Researcher: The binder covers a patch of strands and loops on a WG repeat-containing protein from Ruminococcus, where aromatic side chains lie among aspartates and arginines.

The target sequence: MVKNIKLHKNALYINDELITFDFDIDTLIVMDDKIIVLLDIPYDSSELDNIYAVNLSGKIIWRIEKVAKKFPKLRHDPYAGISMLDDKLLARQFYGQRYLIDPATGKIIERYTVGRDW

The starting minibinder, 93 residues long: SSAKLLKEAGEKAKGLFGPKYNDYIDKFVKFVMENGLAQATFNDTDLPLDERIVKVARMFMKAADSSSLSQEEKEPLLKALFYLLRDFARAQQ

Predicted structure:
């Protein structure tokens, strides 16, 4: 279905539907059946795991799997970027942490690190 | 102007992790304003913005004499530089 998608700060408009978030939207990835949303959260936010999926009716279908639950000893930061890598969602933190995410479920498939020498 | 916006982002970044990083932040602002490769990297539209920012911050950390900083001390600096450039990029939009 062709969608009219508009973004203004923390608001996402999908045709006549409106969904708002607690923070401004940094990045969208528009897929056939959903929109992946990265929120721009402060570095000191108590609300981490800042990626959501919204269906084309404007309802949240998942929030990315909590890093603290899956990796309890890992320090977690806000995600800073998202893109598609083949058929998976690639979620990136600034310090080189990378998470491959199943876009159907928001589950973390794989974690790895790129670049660490500063 | 871009120079004004970058300097403003630099001043905001100084509040994030304490005054020990202020000199590095001032040096980073100057580095971005004067380094053509850093500017080309920041403007490389083949990469997402967050990746461009990280590359520029890494270029600076390699160029700066940061050997006196432990790995734990480098991380707050790198976060400050990241948010500095993201604020700058958003202000230019």
């Amino acid at each position: 279905m062709v969608k009219n998608i508009k973004l203004h700060k923390n608001a996402l408009y999908i045709n006549d539907e409106l969904i708002t978030f607690d923070f401004d939207i940094d990045t969208l990835i528009v897929m056939d059946d959903k929109i992946i949303v990265l929120l721009d959260i402060p570095y000191d936010s108590s609300e981490l795991d800042n990626i959501y999926a919204v269906n084309l009716s404007g309802k949240i279908i998942w929030r990315i799997e909590k890093v603290a639950k899956k990796f309890p000893k890992l320090r977690h930061d806000p995600y800073a970027g998202i893109s598609m890598l083949d058929d998976k969602l690639l979620a990136r933190q600034f310090y080189g942490q990378r998470y491959l995410i199943d876009p159907a479920t928001g589950k973390i498939i794989e974690r790895y690190t790129v670049g660490r020498d500063w | 102007s871009s120079a004004k916006l970058l300097k403003e982002a630099g001043e905001k970044a100084k509040g994030l992790f304490g005054p020990k990083y202020n000199d590095y932040i001032d040096k980073f602002v100057k580095f971005v304003m004067e380094n053509g490769l850093a500017q080309a990297t920041f403007n490389d539209t083949d990469l997402p913005l967050d990746e461009r920012i990280v590359k520029v911050a890494r270029m600076f950390m390699k160029a700066a004499d940061s050997s006196s900083l432990s790995q734990e001390e480098k991380e707050p600096l790198l976060k400050a530089l990241f948010y500095l450039l993201r604020d700058f990029a958003r202000a230019q939009q």

How do they meet?

Modeller: Binder helices 4 and 5 span the patch, while helix 1 meets target Tyr43. Every structure and outcome here is predicted rather than measured.

Researcher: Round one introduces Phe17Trp and Arg86Lys into the binder. What happens?

Modeller: The pair is computed to be strongly favorable and becomes the current lead. Binder Trp17 rests against target Tyr43, as phenylalanine did. On helix 5, Lys86 keeps arginine's salt bridge to target Asp40 and adds Asp26. Better charge pairing may help, but neither mutation is isolated.

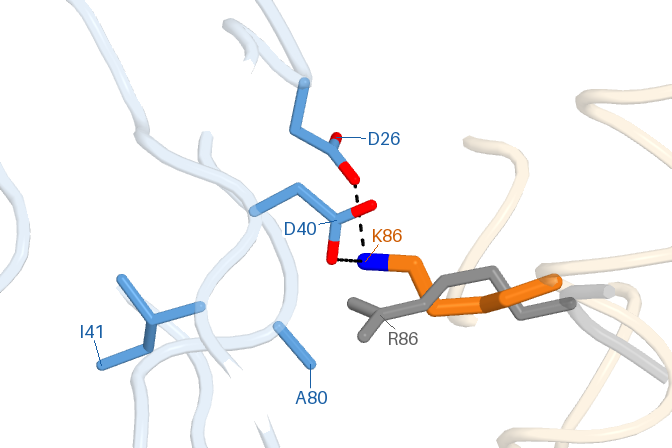
Arg86Lys near target Asp26 and Asp40, with the old side chain gray, the new one orange and target residues blue. Here and below, any dashes link polar atoms that lie close in one sampled model; the discussion ignores those that don't recur across predictions.

Researcher: What about Trp17Lys with Tyr83Trp?

Modeller: Against the current lead, they are computed to be strongly unfavorable. Both original rings lie against target Tyr43, and the variant has no reliable placement. Losing one ring or enlarging the other could be responsible.

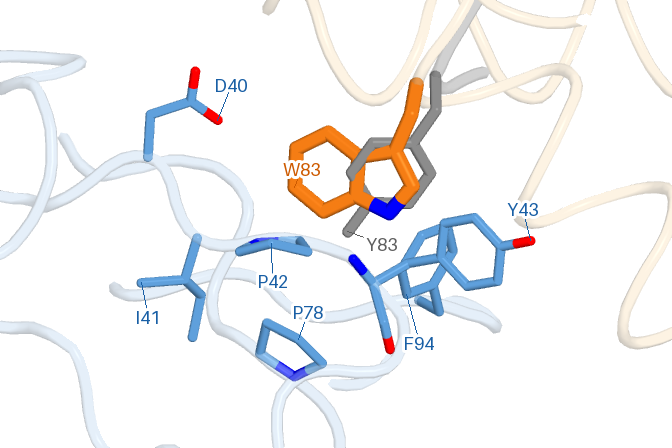
Tyr83Trp near target Tyr43, Pro78 and Phe94.

Researcher: And Leu16Met, Lys62Ala and Lys79Tyr?

Modeller: This set is computed to be unfavorable. Binder Met16 loses leucine's contact with target Tyr43, although Tyr79 now reaches that ring. Removing the lysines also removes salt bridges to target Asp117 and Asp77, which may outweigh the new packing.

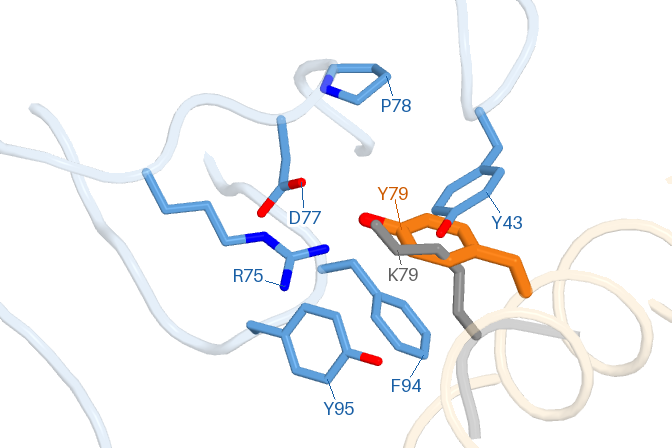
Lys79Tyr among target Tyr43, Asp77, Phe94 and Tyr95.

Researcher: How do Glu51Trp, Arg58Phe and Lys86Met fare?

Modeller: They are computed to be highly unfavorable. In the current lead, Glu51 pairs with target Arg92, Arg58 with target Asp117, and Lys86 with target Asp26 and Asp40. Uncharged replacements cannot form those salt bridges, and no dependable complex emerges.

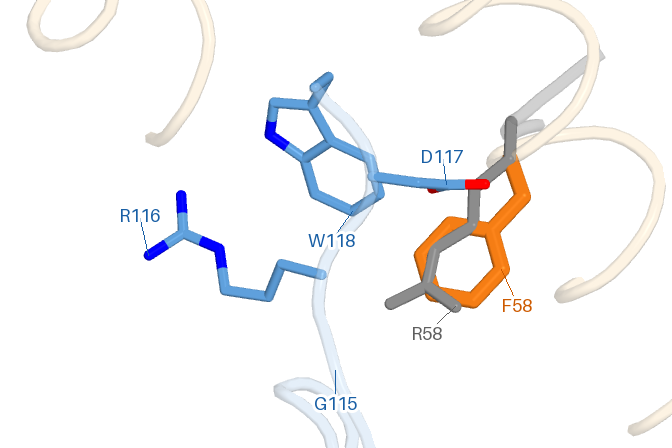
Arg58Phe, overlaid on the earlier design's pose, near target Asp117 and Trp118.

Researcher: What does Arg90Tyr do alone?

Modeller: It is computed to be strongly unfavorable. Binder Arg90, on helix 5, packs and pairs with target Asp40; with tyrosine, the binder's position becomes uncertain. That acidic site probably needs a positive partner.

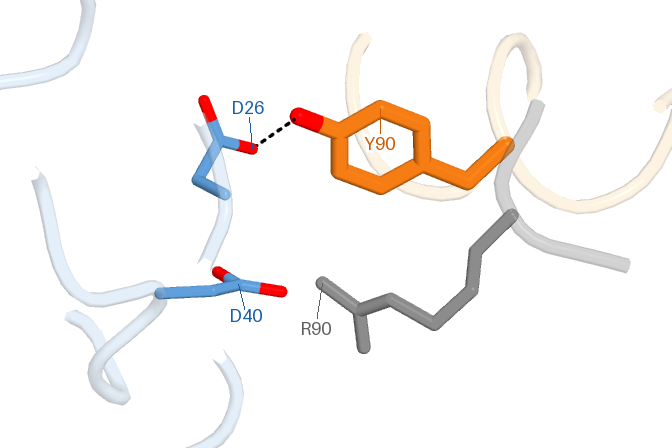
Arg90Tyr beside target Asp26 and Asp40.

Researcher: And Lys86Ile?

Modeller: The computed effect is again strongly unfavorable. Short, branched isoleucine cannot replace lysine's salt bridges to target Asp26 and Asp40, and no clear binding mode remains. Charge seems important here too.

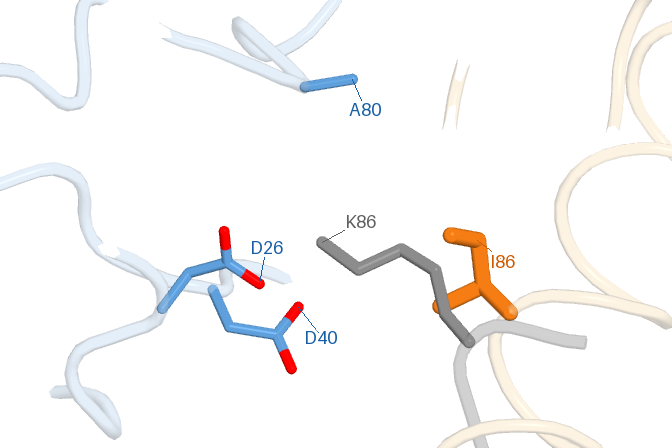
Lys86Ile near target Asp26, Asp40 and Ala80.

Researcher: What comes of Leu78Phe?

Modeller: Phenylalanine is computed to be favorable and joins the current lead. From helix 5, it keeps leucine's contacts with target Phe94 and Trp118 and also reaches Tyr95. The broader side chain probably fills this aromatic cluster better.

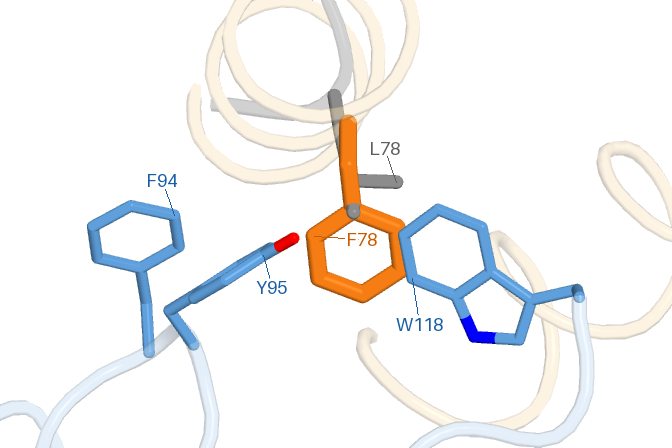
Leu78Phe among target Phe94, Tyr95 and Trp118.

Researcher: The next round combines Asp50Asn, Phe78Tyr and Phe82Leu. The result?

Modeller: Together they are computed to be highly unfavorable. Asparagine removes the charge that pairs with target Arg92, tyrosine brings a hydroxyl to the aromatic cluster, and leucine replaces a ring lying on target Ala80 and Phe94. Any could contribute, and there is no trustworthy structure to inspect.

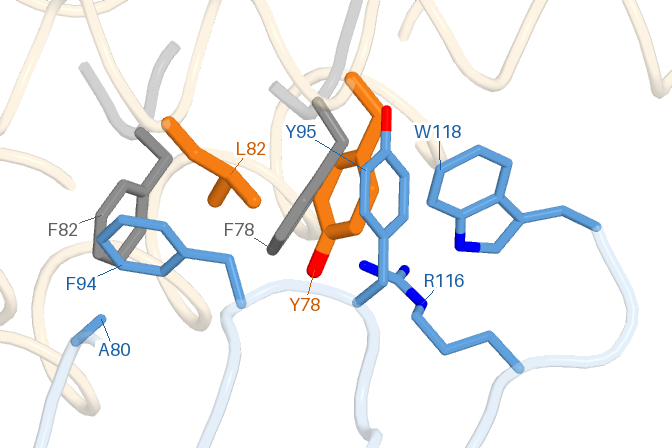
Phe78Tyr and Phe82Leu near target Ala80, Phe94, Tyr95 and Trp118.

Researcher: What about Arg58Asp, Met61Phe and Phe82Tyr?

Modeller: That combination is computed to be unfavorable, and the binder sits differently. Its Asp58 lacks arginine's bridge to target Asp117, while Phe61 spreads across target Tyr95, Arg116 and Trp118. Binder Tyr82 leaves target Ala80, keeps Phe94 and meets Tyr43 and Tyr95. The shifted pose obscures the cause.

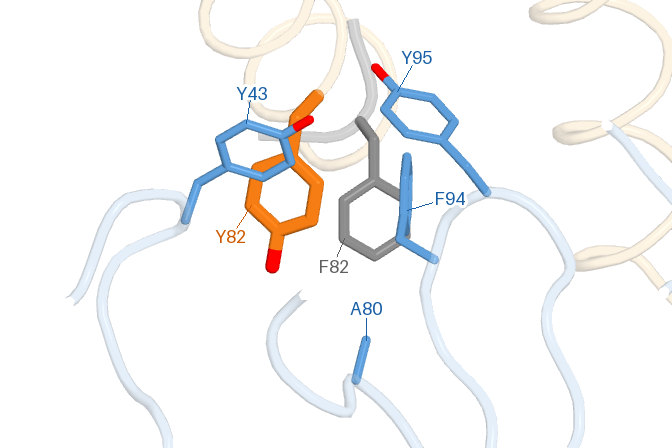
Phe82Tyr with target Tyr43, Ala80, Phe94 and Tyr95.

Researcher: And Asp50Glu, Lys74Asp and Phe82His?

Modeller: These are computed to be strongly unfavorable, leaving no convincing arrangement. Glutamate lengthens the acid facing target Arg92, aspartate replaces a lysine resting on target Trp118, and histidine makes the ring against target Ala80 and Phe94 more polar. Each might disturb the fit.

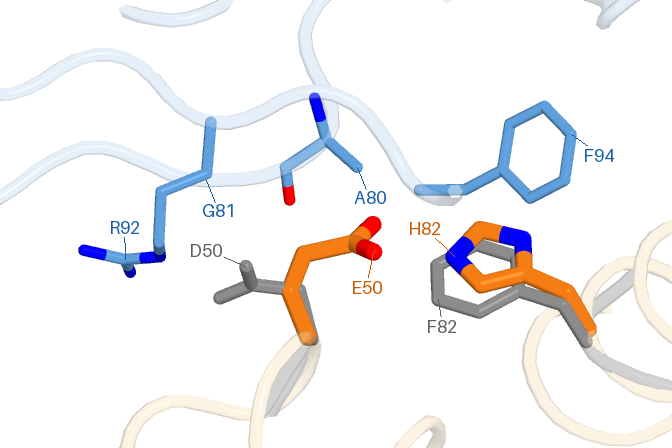
Asp50Glu and Phe82His, overlaid on the earlier design's pose, near target Ala80, Gly81, Arg92 and Phe94.

Researcher: How do Ala13Met, Trp17Met and Arg58Asp compare?

Modeller: The trio is computed to be favorable, and all three enter the current lead. On helix 1, Met13 reaches target Tyr43, which alanine did not, while Met17 only grazes it. On helix 4, Asp58 gives up the bridge to target Asp117 and hydrogen-bonds to target Trp118. The gain cannot be assigned to one mutation.

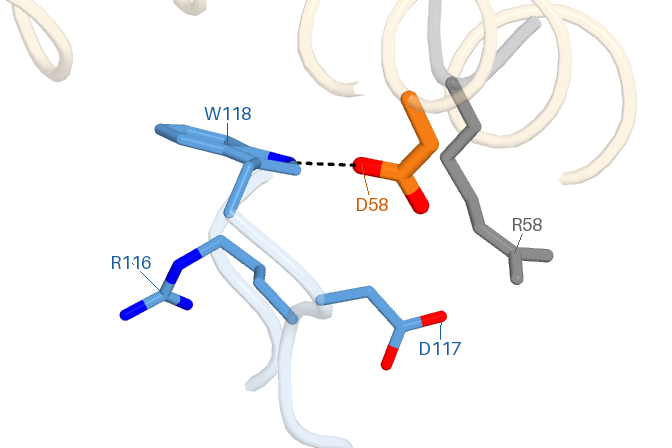
Arg58Asp near target Arg116, Asp117 and Trp118.

Researcher: What follows from Thr41Val with Arg90Lys?

Modeller: They are computed to be about neutral, so neither is kept. Binder position 41, on helix 3, makes no lasting contact either way. Lys90 loses arginine's bridge to target Asp26 but retains Asp40, which may suffice.

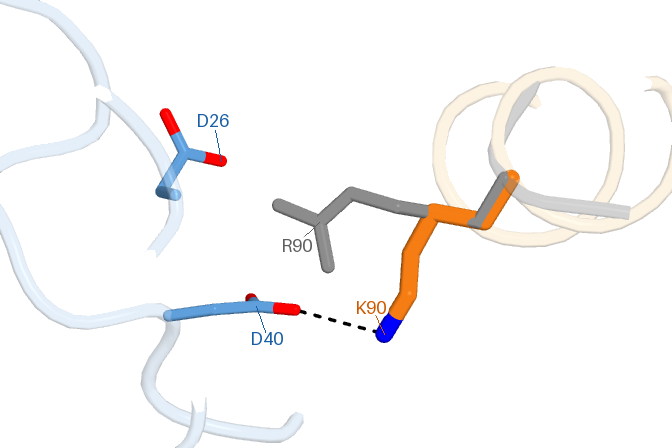
Arg90Lys beside target Asp26 and Asp40.

Researcher: And Glu51Thr, Asp58Glu and Phe78Leu?

Modeller: This round is computed to be unfavorable. Binder Thr51 loses the bridge to target Arg92, and Glu58 touches target Trp118 without the hydrogen bond. Leu78 exchanges target Tyr95 for Arg116, undoing an earlier favorable mutation, though all three may contribute.

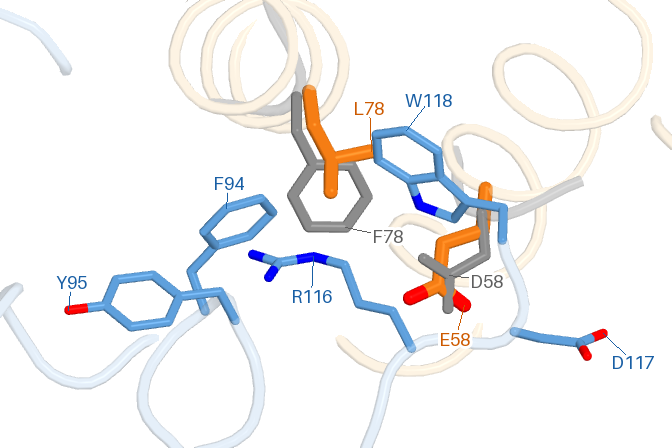
Phe78Leu and Asp58Glu near target Phe94, Tyr95, Arg116 and Trp118.

Researcher: What about Val54Met and Ala80Gly?

Modeller: The computed effect is neutral, and the current lead stays. Binder Met54 contacts target Phe94 as valine did, while binder position 80 only brushes target Tyr43 in either form.

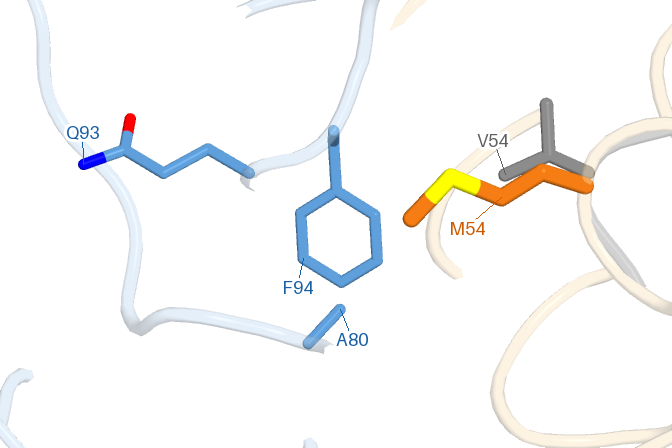
Val54Met near target Ala80, Gln93 and Phe94.

Researcher: How do Lys74Arg, Phe78Asp and Lys79Ile turn out?

Modeller: They are computed to be strongly unfavorable. Binder Arg74 still meets target Trp118, but Asp78 abandons target Phe94 and Tyr95 while pairing with Arg116. Binder Ile79 trades target Phe94 for Tyr95, and helix 1 loses its packing against target Tyr43. New salt bridges apparently cannot repay the lost nonpolar contact.

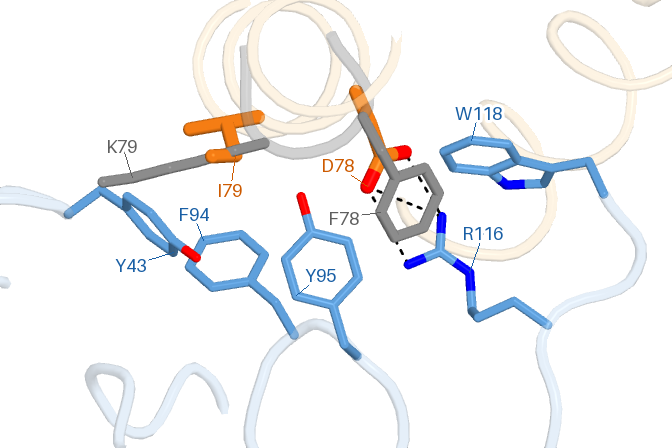
Phe78Asp and Lys79Ile among target Tyr43, Phe94, Tyr95, Arg116 and Trp118.

Researcher: And Arg90Lys by itself?

Modeller: It is computed to be neutral and is not carried forward. Lysine again holds target Asp40 without Asp26. Set beside the tyrosine result, this suggests that positive charge matters more than arginine's shape.

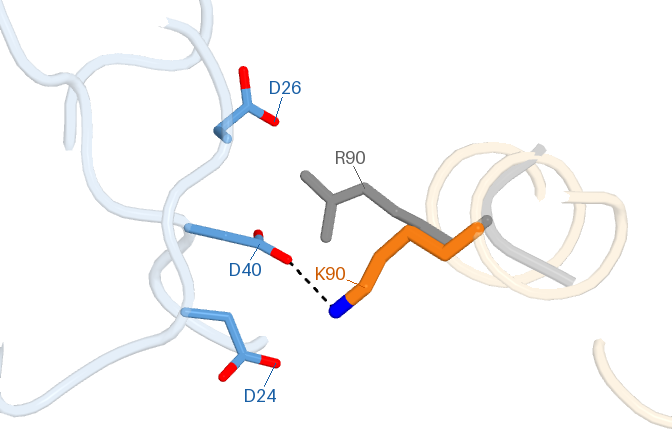
Arg90Lys near target Asp24, Asp26 and Asp40.

Researcher: What does Ser66Ile do?

Modeller: Little change is computed, so serine stays. In this binder loop it has no stable target contact, and isoleucine merely skims target Trp118, probably too lightly to matter.

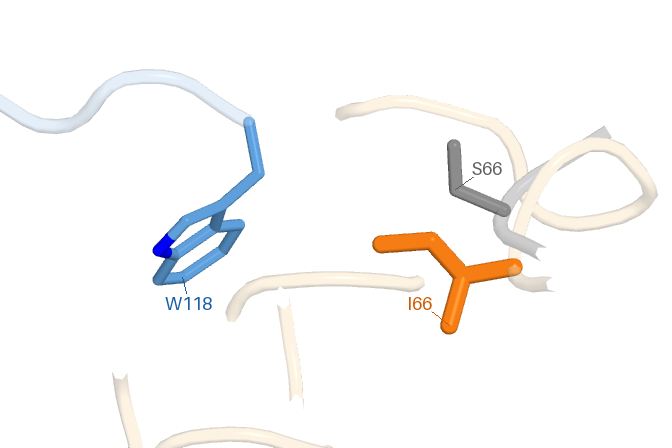
Ser66Ile near target Trp118.

Researcher: And Leu16Lys?

Modeller: This too is computed to be neutral, leaving the current lead unchanged. Lysine preserves the packing against target Tyr43 and adds a salt bridge to target Asp44. The contacts do not explain why that brings no benefit.

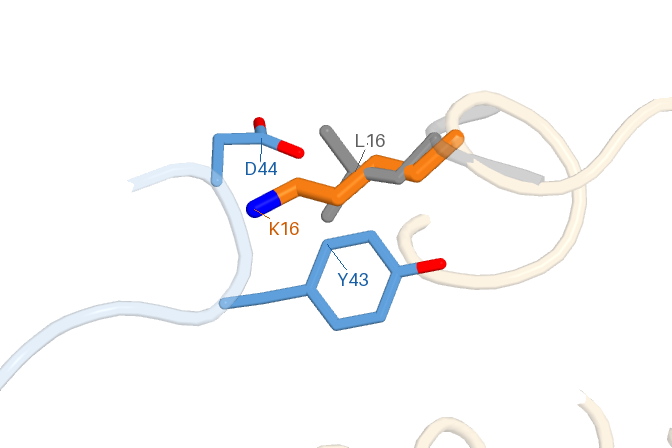
Leu16Lys beside target Tyr43 and Asp44.

Researcher: What about Asp50Tyr with Val54Thr?

Modeller: This helix 4 pair is computed to be strongly unfavorable. Binder Tyr50 still covers target Ala80 and Gly81 and hydrogen-bonds to the backbone of target Gln93, but the Arg92 salt bridge is gone. The more polar Thr54 loses target Phe94. Either loss could matter.

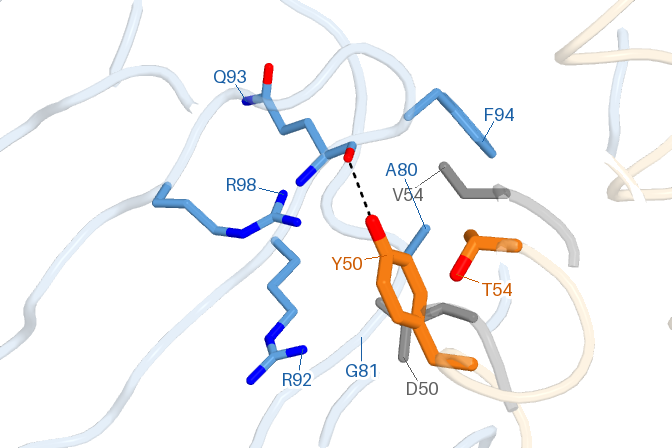
Asp50Tyr and Val54Thr near target Ala80, Gly81, Arg92, Gln93 and Phe94.

Researcher: Which design ranks highest overall?

Modeller: The one from round eleven, computed to be strongly favorable relative to the start, with a confidently predicted interface. It carries Ala13Met, Phe17Met, Arg58Asp, Leu78Phe and Arg86Lys.

Its sequence: SSAKLLKEAGEKMKGLMGPKYNDYIDKFVKFVMENGLAQATFNDTDLPLDERIVKVADMFMKAADSSSLSQEEKEPLFKALFYLLKDFARAQQ

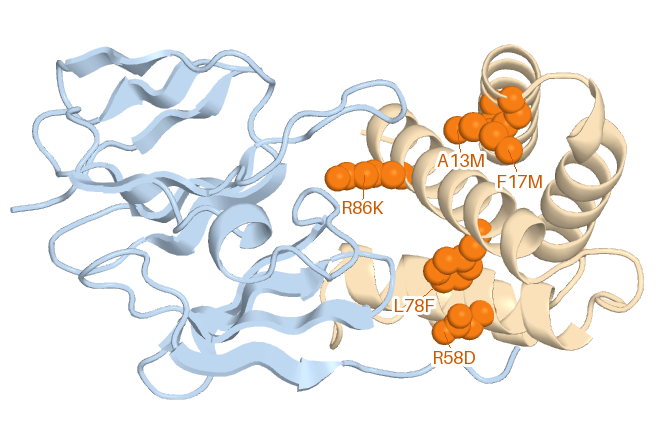
The final complex, with the target pale blue, the binder pale orange and side chains that differ from the start as orange spheres.

Researcher: So what does this target want from a binder?

Modeller: The predictions favor positive side chains at binder positions 86 and 90, facing target Asp26 and Asp40: lysine at 86, and arginine or lysine at 90. They also prefer phenylalanine to leucine at 78, amid target Phe94, Tyr95 and Trp118. Single mutations support these preferences.

The rest is less certain because it comes mostly from combined mutations. The predictions favor keeping binder Asp50 and Glu51 beside target Arg92, Lys62 beside target Asp117, and Phe82 over target Ala80 and Phe94. Valine or methionine suits binder position 54, and long aliphatic stretches at 13 and 16 cover target Tyr43.

They argue against uncharged replacements at binder positions 86 and 90 and, more tentatively, against removing the acid at 50 or making 54, 78 or 82 more polar. An added contact at the edge does not necessarily improve predicted binding.